# Fitting a minibinder to an FAD-dependent oxidoreductase

The starting design is a helical minibinder of 87 residues, and its target is an FAD-dependent oxidoreductase, or possibly one domain of it. All structures and binding outcomes here are computed, not measured.

Target: MKRAKIKTLKQTAKNGLFSLVFENEDYSEFEKFILKFRDEADAVKDLNIILSYIEQMINGAGFLERYFRPEGKMKDNVCALPVVSGKLRLYCLRLSDSVLIAGGGGRKNTKTYDEDTNLNGYVISLQKLESLIQVEVKKGNIVIESGMIEGADDKIFEL

Starting design: SEEEKEAFRKLFFKRMRKMIANSDDEEDQEITEDQLEFFAEAHYTRAEELGISVQAVLAVESDEEAEELIATLFEAGQLPLLYYFMN

Co-folded model of the target and the binder:
């Protein structure tokens, strides 16, 4: 349906943060989330909290499962980053304790149908991405090790 | 210091639990102790990175003043975080 590539956003010796860049777009989904909310006075505090938590994970123990809230209707690794009384939700895919794919996100408790549809779309895209990555892992074409997704650099995912 | 860090952690927990207790957000009721511990560590680390006096934060007894100080903390740090993730 839509074609995307995995973009490396930050890489330490231990941990790696990634996101998706859809065809014909310049920014990944995580970057688009940042750009959307950085200048919105009623959301920017929560954006900065989310960014601070992700930075702490990258430079600390990693993206441990207990730090996240499970999302999705099935047992999968799609999750959200909780913020006390936060107005924003960022959806993520945890491929390991050391590898996080930050997807898109938006305002919680949206009052418009279009925003609700977009939030559900982020979860569906990450669930499909997980399935496609696991197929390639079983084939030996992708290796998830430490903070790396080896073999994914030029892979195009149809989401 | 370790003493200062522990005092900050205790204050952070107290204020976050009060915020959760007053919250009508159902997701706030699902926040775990492990998550609160992570949040406290992240906020303390952020204060240190920005050079903000943790003692000044610890001296504030008003919830309103504490909220304003925390907001100032994150506003002051916005540009480095944006640069960190956008480059």
């Amino acid at each position: 349906m839509k074609r995307a590539k995995i973009k490396t956003l930050k890489q330490t010796a231990k941990n790696g943060l990634f996101s998706l860049v859809f065809e014909n777009e310049d920014y990944s989904e995580f970057e688009k989330f940042i750009l959307k909310f950085r200048d919105e006075a009623d959301a920017v505090k929560d954006l900065n909290i989310i960014l601070s938590y992700i930075e702490q994970m990258i430079n600390g123990a990693g993206f441990l499962e207990r730090y996240f809230r499970p999302e999705g209707k099935m047992k999968d690794n799609v999750c959200a980053l909780p913020v006390v009384s936060g107005k924003l939700r960022l959806y993520c895919l945890r491929l390991s304790d050391s590898v996080l794919i930050a997807g898109g996100g938006g305002r919680k408790n949206t009052k418009t149908y279009d925003e609700d549809t977009n939030l559900n779309g982020y979860v569906i895209s990450l669930q499909k991405l997980e399935s496609l990555i696991q197929v390639e892992v079983k084939k030996g074409n992708i290796v998830i090790e430490s903070g790396m997704i080896e073999g994914a650099d030029d892979k195009i995912f149809e989401l | 210091s370790e003493e200062e860090k522990e005092a900050f952690r205790k204050l952070f927990f107290k204020r976050m639990r009060k915020m959760i207790a007053n919250s009508d957000d159902e997701e706030d009721q699902e926040i775990t102790e492990d998550q609160l511990e992570f949040f406290a560590e992240a906020h303390y680390t952020r204060a240190e990175e920005l050079g903000i006096s943790v003692q000044a934060v610890l001296a504030v007894e008003s919830d309103e003043e504490a909220e304003e100080l925390i907001a100032t903390l994150f506003e002051a740090g916005q540009l480095p975080l944006l640069y960190y993730f956008m480059n």

The binder's first two helices sit by the target's loops, near Val84 and the basic Arg69, Arg89 and Lys108. Its third helix crosses target Tyr53 and Gln56. Its fifth lays Phe85 against a largely hydrophobic patch that includes target Leu17, Phe30, Leu51 and Ile54.

Every change is to the binder. Each candidate is built on and compared with the baseline, the best design so far.

## Aspartate 28 to leucine, phenylalanine 38 to lysine

How does this candidate compare with the baseline in affinity?

Prediction: It falls far short. No reliable pose emerges. Leucine cannot make Asp28's side-chain hydrogen bonds to target Ser85, and lysine brings charge where Phe38 rests against target Tyr53, Met57 and Tyr67. Either could be responsible.

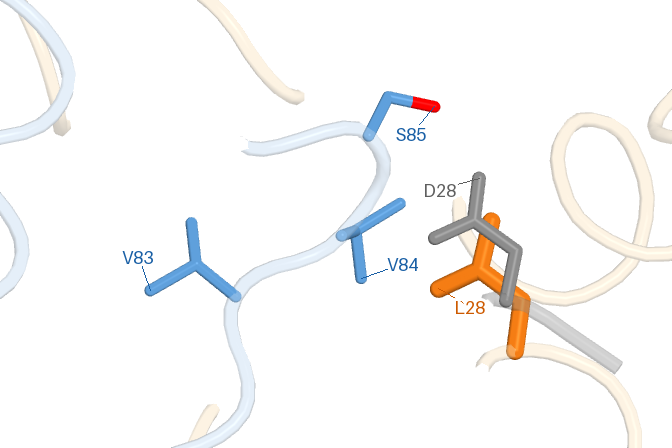
Aspartate 28 to leucine, overlaid on the baseline pose near Val84 and Ser85, with the old side chain gray, the new orange and target residues blue. Only one of the repeated predictions is pictured each time, with dashes for its possible hydrogen bonds; the description keeps to bonds found in a majority of the models.

## Isoleucine 20 to leucine, isoleucine 31 to tyrosine, glutamate 75 to threonine, methionine 86 to isoleucine

Do these changes compromise binding?

Prediction: Yes, severely. Ile86 misses target Tyr27, which the longer methionine reaches, and binder Glu27 loses its salt bridge to target Arg69. Tyr31 adds hydrogen bonds to the target backbone at Val83 and Val84, apparently without compensating. Positions 20 and 75 keep similar contacts.

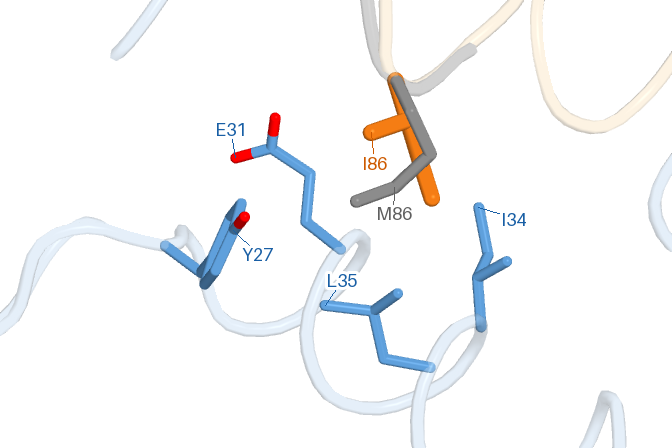
Methionine 86 to isoleucine, with target Tyr27, Glu31, Ile34 and Leu35.

## Serine 23 to tyrosine, aspartate 28 to glutamine, glutamate 41 to leucine, tyrosine 84 to glutamate

Is this candidate a poorer binder than the baseline?

Prediction: Yes, far poorer. Its placement is uncertain. Ser23 and Glu41 only graze the target, so suspicion falls on losing Asp28's fit to target Ser85, or on putting an acid where Tyr84 lies against target Glu55.

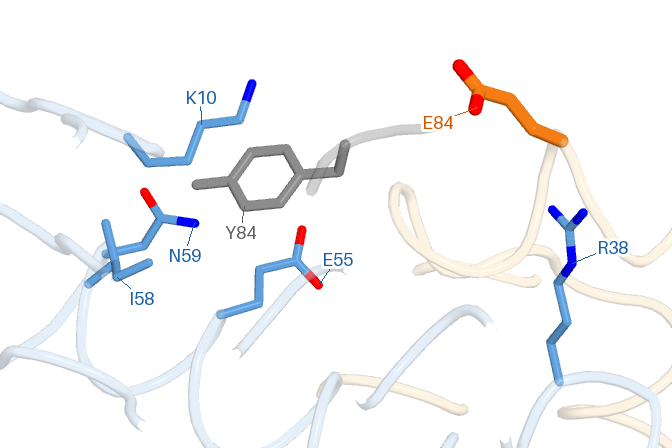
Tyrosine 84 to glutamate, overlaid on the baseline pose near target Lys10 and Glu55.

## Alanine 42 to leucine, asparagine 87 to arginine

Does this pair improve recognition of the target?

Prediction: No, recognition worsens greatly. Leu42 adds contact with target Ser52, but neighboring binder His43 loses its hydrogen bond and packing with target Tyr53, which suggests crowding. Arg87 finds no lasting partner.

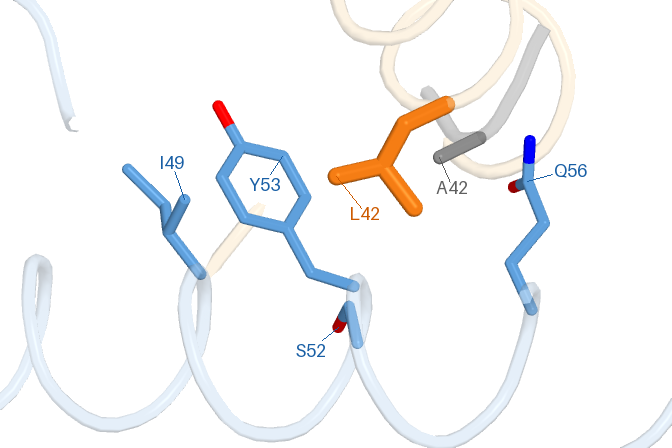
Alanine 42 to leucine, with target Ser52, Tyr53 and Gln56.

## Glutamate 27 to aspartate, arginine 46 to methionine, glutamine 78 to threonine, phenylalanine 85 to leucine

Is the effect on affinity positive, negative or null?

Prediction: Negative. Leu85 touches target Leu9 and Phe30 but gives up most of the patch the ring covers. Thr78 loses the hydrogen bond to target Arg38's backbone, and Met46 the salt bridge to target Glu55. Asp27 keeps its salt bridges.

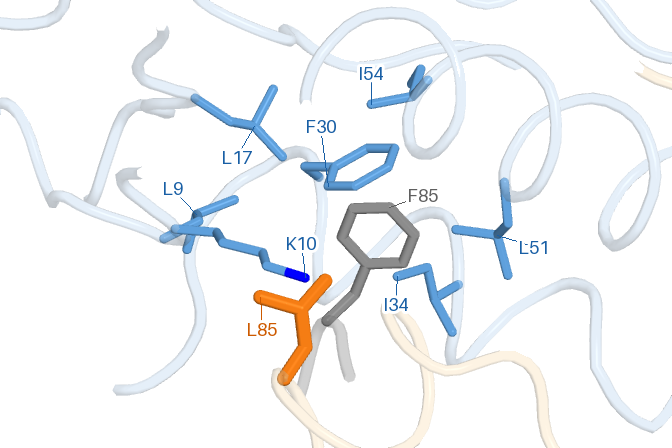
Phenylalanine 85 to leucine, with target Leu9, Leu17, Phe30, Leu51 and Ile54.

## Glutamate 41 to aspartate, alanine 42 to glycine, tyrosine 84 to valine, asparagine 87 to tyrosine

Weaker or stronger: the binder with these changes?

Prediction: Much weaker. Gly42 drops alanine's packing on target Tyr53, and binder His43 again loses that tyrosine, so both shrinking and enlarging position 42 may unseat the helix. Val84 of the binder only brushes target Lys10, while Asp41 and Tyr87 contribute little.

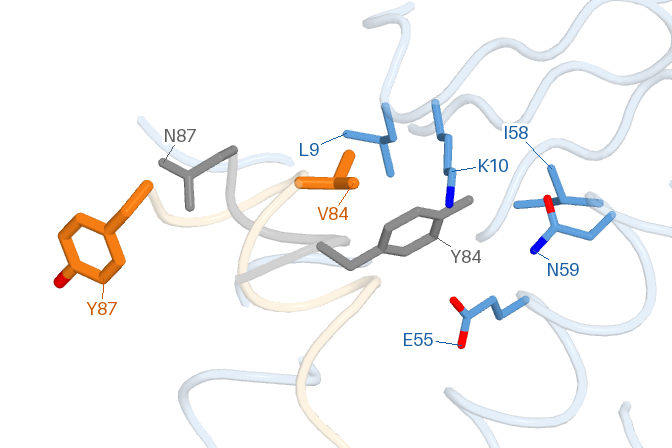
Tyrosine 84 to valine and asparagine 87 to tyrosine, with target Lys10 and Glu55.

## Methionine 16 to glutamate, phenylalanine 74 to histidine

How does this variant's affinity compare with the baseline's?

Prediction: It falls short. Glu16 still touches target Val84. His74 keeps the backbone hydrogen bond to target Asn48 but shifts its packing from that residue to Lys45. Binder Arg15 also nears target Lys45, a possible repulsion, and binder Gln35 loses its bond to target Arg66's backbone.

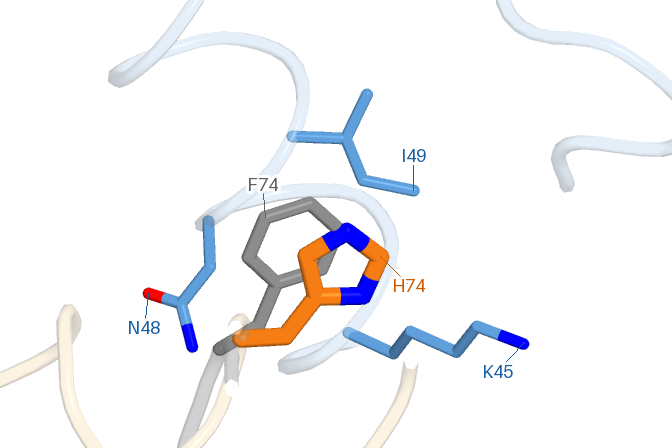
Phenylalanine 74 to histidine, with target Lys45, Asn48 and Ile49.

## Aspartate 25 to alanine, glutamine 35 to arginine

Does this pair compromise binding?

Prediction: Yes, badly. No dependable pose is found. Alanine removes the salt bridge to target Lys108. Gln35 hydrogen-bonds to the target backbone at Arg66 and Phe68, where arginine may be too long, and too positive for its basic neighbors.

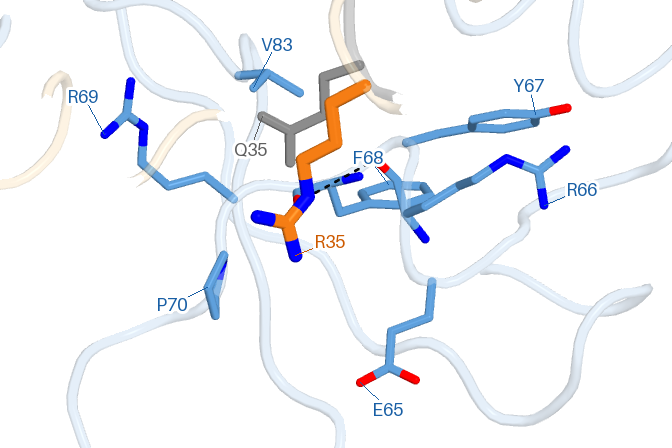
Glutamine 35 to arginine, with target Arg66, Tyr67, Phe68 and Arg69.

## Phenylalanine 38 to tryptophan, histidine 43 to methionine, threonine 45 to leucine, leucine 81 to asparagine

Is this a poorer binder than the baseline?

Prediction: Yes, much poorer. With no trustworthy pose, the causes are conjecture. Tryptophan may overfill Phe38's site, methionine forfeits His43's hydrogen bond to target Tyr53, Leu45 adds bulk by target Gln56, and Asn81 turns polar beside target Leu51.

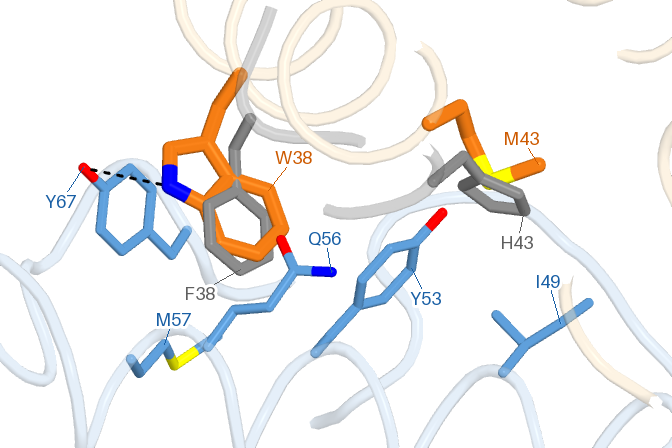
Phenylalanine 38 to tryptophan and histidine 43 to methionine, with target Tyr53, Gln56, Met57 and Tyr67.

## Phenylalanine 39 to leucine, glutamate 75 to tyrosine

Do these changes improve recognition?

Prediction: No, it worsens sharply. Phe39 spans target Tyr53, Pro82 and Val84, whereas leucine touches only Tyr53, so reach seems to matter. Tyr75's new contact with target Val44 does not rescue the candidate.

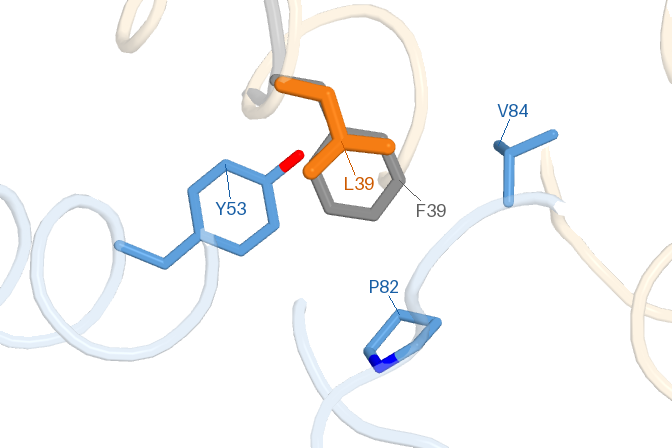
Phenylalanine 39 to leucine, with target Tyr53, Pro82 and Val84.

## Arginine 46 to asparagine, tyrosine 84 to aspartate

Is the effect on affinity positive, negative or null?

Prediction: Negative. Asn46 drops the salt bridge to target Glu55. Asp84 loses tyrosine's backbone hydrogen bond to target Lys10 and its packing on Lys10 and Glu55. As with glutamate and valine, a smaller side chain seems a poor substitute for this ring.

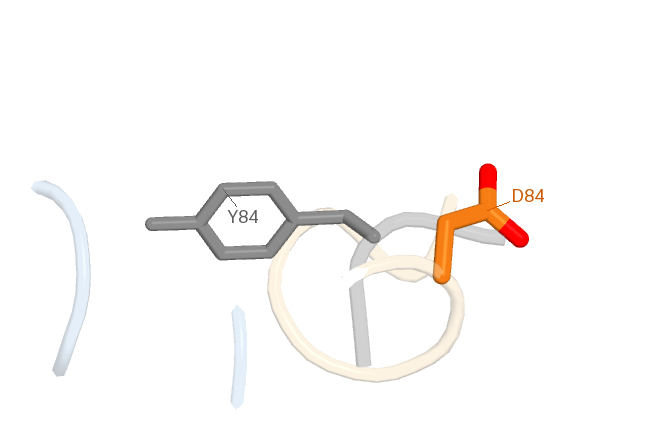
Tyrosine 84 to aspartate, with the old binder overlaid on the new pose and no target residue near enough to draw.

## Leucine 11 to tryptophan, glutamine 35 to histidine, phenylalanine 39 to methionine, glutamate 49 to lysine

Weaker or stronger: the binder with this set?

Prediction: Stronger. Lys49 replaces a like-charge encounter with target Glu55 by a salt bridge. His35 preserves glutamine's bonds to the target backbone and adds packing on Phe68. Met39, unlike leucine, still spans target Tyr53, Pro82 and Val84. Trp11 makes no persistent contact. The charge reversal is a plausible contributor, though no change is isolated. All four carry forward as the new baseline.

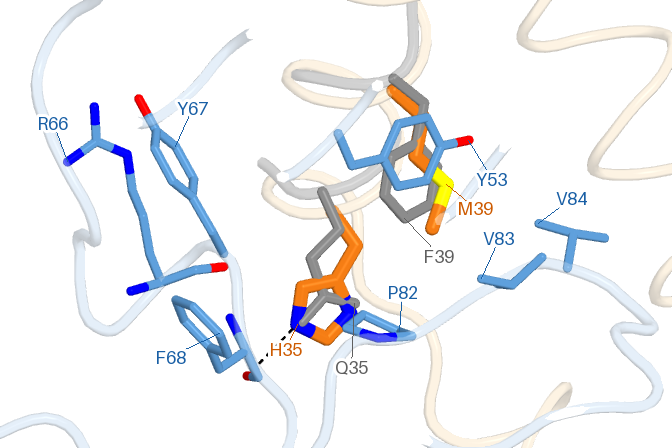
Glutamine 35 to histidine and phenylalanine 39 to methionine, with target Tyr53, Arg66, Phe68, Pro82 and Val84.

## Lysine 49 to arginine, leucine 81 to methionine

How does this candidate compare with the baseline in affinity?

Prediction: It matches closely. Arg49 retains the salt bridge to target Glu55, suggesting either positive side chain serves. Met81 keeps target Leu51, Ser52 and Glu55 but loses Asn48. The baseline stays.

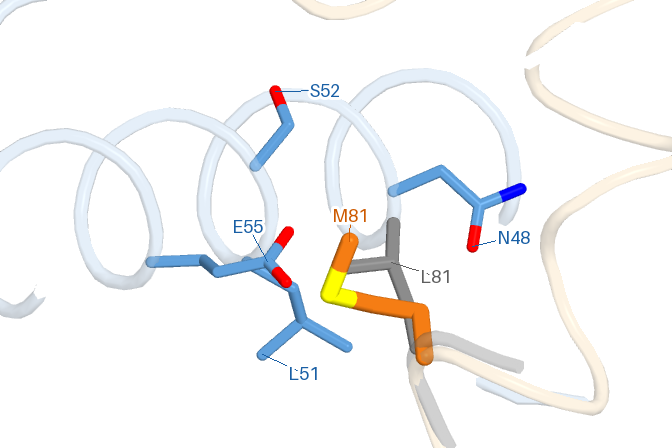
Leucine 81 to methionine, with target Asn48, Leu51, Ser52 and Glu55.

## Methionine 16 to isoleucine, glutamate 27 to aspartate, histidine 35 to phenylalanine, methionine 86 to phenylalanine

Do these changes compromise binding?

Prediction: Yes, binding suffers. Phe35 packs but lacks histidine's polar atoms, so the bonds to the target backbone at Arg66 and Phe68 vanish. Ile16 also draws back from target Val84. Asp27 and Phe86 keep their partners, making them less likely causes.

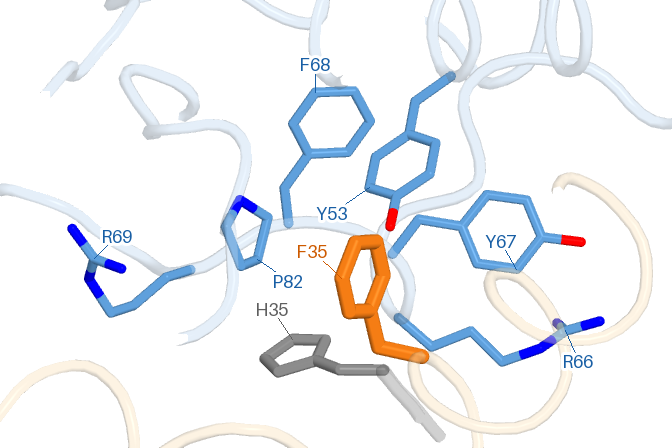
Histidine 35 to phenylalanine, with target Tyr53, Arg66, Tyr67 and Phe68.

## Glutamate 27 to lysine, isoleucine 31 to valine, phenylalanine 38 to leucine, phenylalanine 85 to glutamine

Is this candidate a poorer binder?

Prediction: Yes, by a wide margin. The pose moves. Lys27 loses the salt bridges to the target's basic cluster and brings like charge near Arg89. Polar Gln85 leaves the hydrophobic patch for target Lys10. Val31 has only a faint hold on target Val84, although Leu38 keeps phenylalanine's partners.

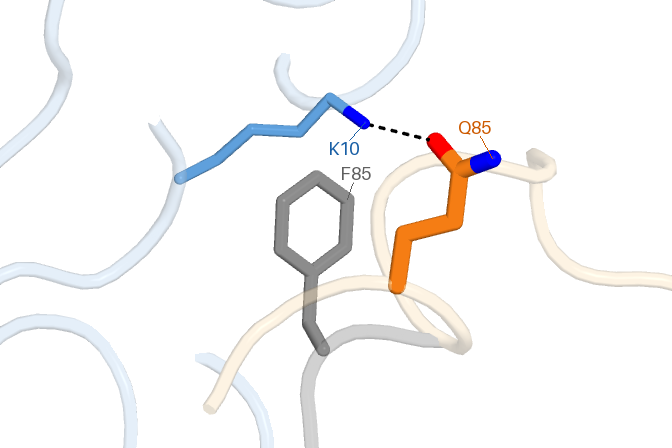
Phenylalanine 85 to glutamine near target Lys10, with the old binder overlaid on the new pose.

## Aspartate 34 to tyrosine, methionine 86 to arginine

Does this pair improve recognition?

Prediction: No, it worsens greatly. Tyr34 still rests on target Arg66, but Arg86 abandons target Tyr27, Glu31, Ile34 and Leu35, and the binder shifts. This largely nonpolar surface probably disfavors a charged tip.

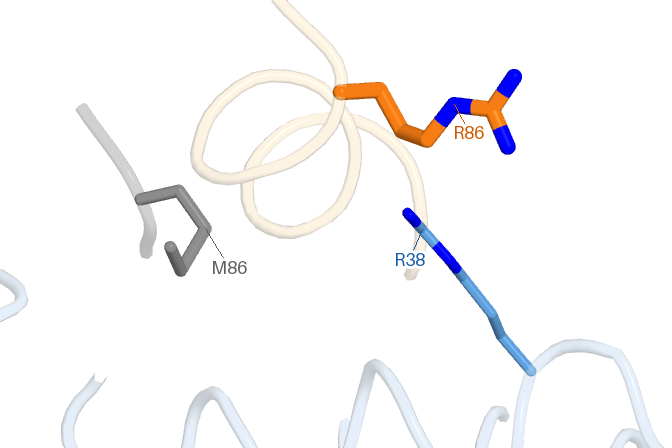
Methionine 86 to arginine near target Arg38, with the old binder overlaid on the new pose.

## Methionine 16 to lysine, arginine 46 to methionine

Is the effect on affinity positive, negative or null?

Prediction: Positive. Lys16 still lies against target Val84, Met46 only skims target Ser52, and binder Ala71 gains contact with target Lys45. These small differences do not clearly explain the gain. Met46 appears earlier in a weaker candidate, but here Lys49 pairs with target Glu55 in place of Arg46, so arginine may be dispensable. Both changes enter the baseline.

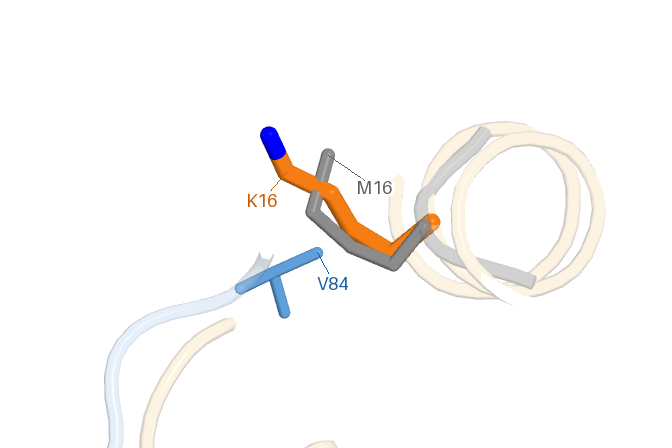
Methionine 16 to lysine, with target Val84.

## Leucine 79 to proline, phenylalanine 85 to leucine

Weaker or stronger: the binder with this pair?

Prediction: Far weaker. Leu85 loses the ring's packing and only grazes target Glu31 and Ile34. Pro79 meets target Asn48 and Leu51, but proline may distort the helix, and neighboring binder Gln78 loses its bond to target Arg38's backbone.

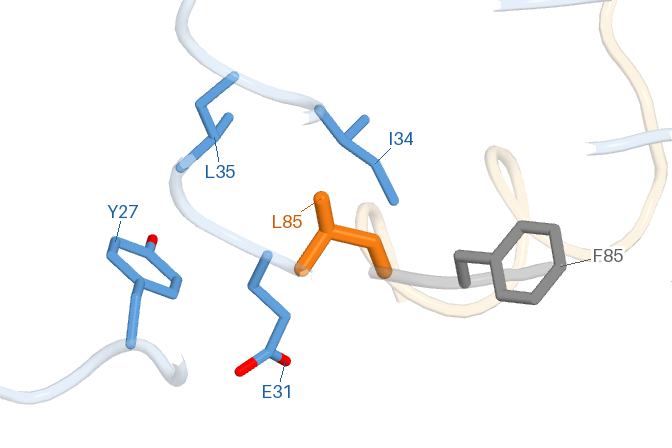
Phenylalanine 85 to leucine near target Glu31 and Ile34, with the old binder overlaid on the new pose.

## The resulting design

The best design carries Trp11, Lys16, His35, Met39, Met46 and Lys49. It is predicted to bind far better than the start, with a confidently modelled interface.

Final design: SEEEKEAFRKWFFKRKRKMIANSDDEEDQEITEDHLEFMAEAHYTMAEKLGISVQAVLAVESDEEAEELIATLFEAGQLPLLYYFMN

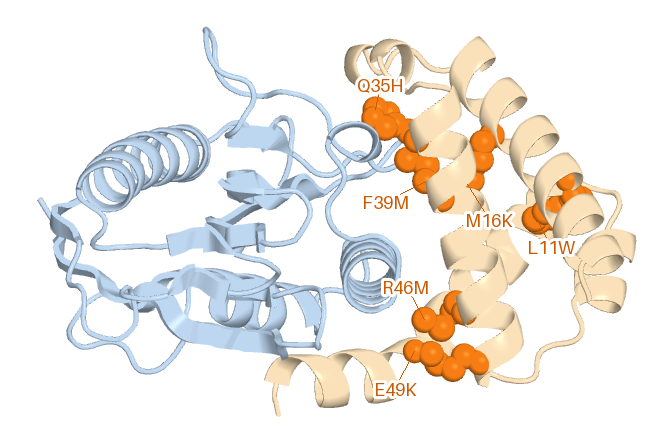
The final complex, with the target pale blue, the binder pale orange and side chains that differ from the start as orange spheres.

## What the target favors

Because changes always come in groups, these preferences are inferences. By the target's loops, the predictions favor acids at binder positions 25, 27 and 30 facing the basic cluster, and Asp28 bonded to target Ser85. Position 35 suits histidine or glutamine, which hydrogen-bond to the target backbone.

Around target Tyr53, they favor the binder's Phe38, a long nonpolar residue at 39, small Ala42 and hydrogen-bonding His43. A positive residue at 49 complements target Glu55. The fifth helix does best with rings at 74, 84 and 85, Gln78, leucine or methionine at 81, and Met86 covering the nonpolar surface.

The predictions argue against positive charge at 27 or 35, resizing 42, shrinking 84 or 85, putting polar side chains at 85 or 86, and placing proline within the fifth helix.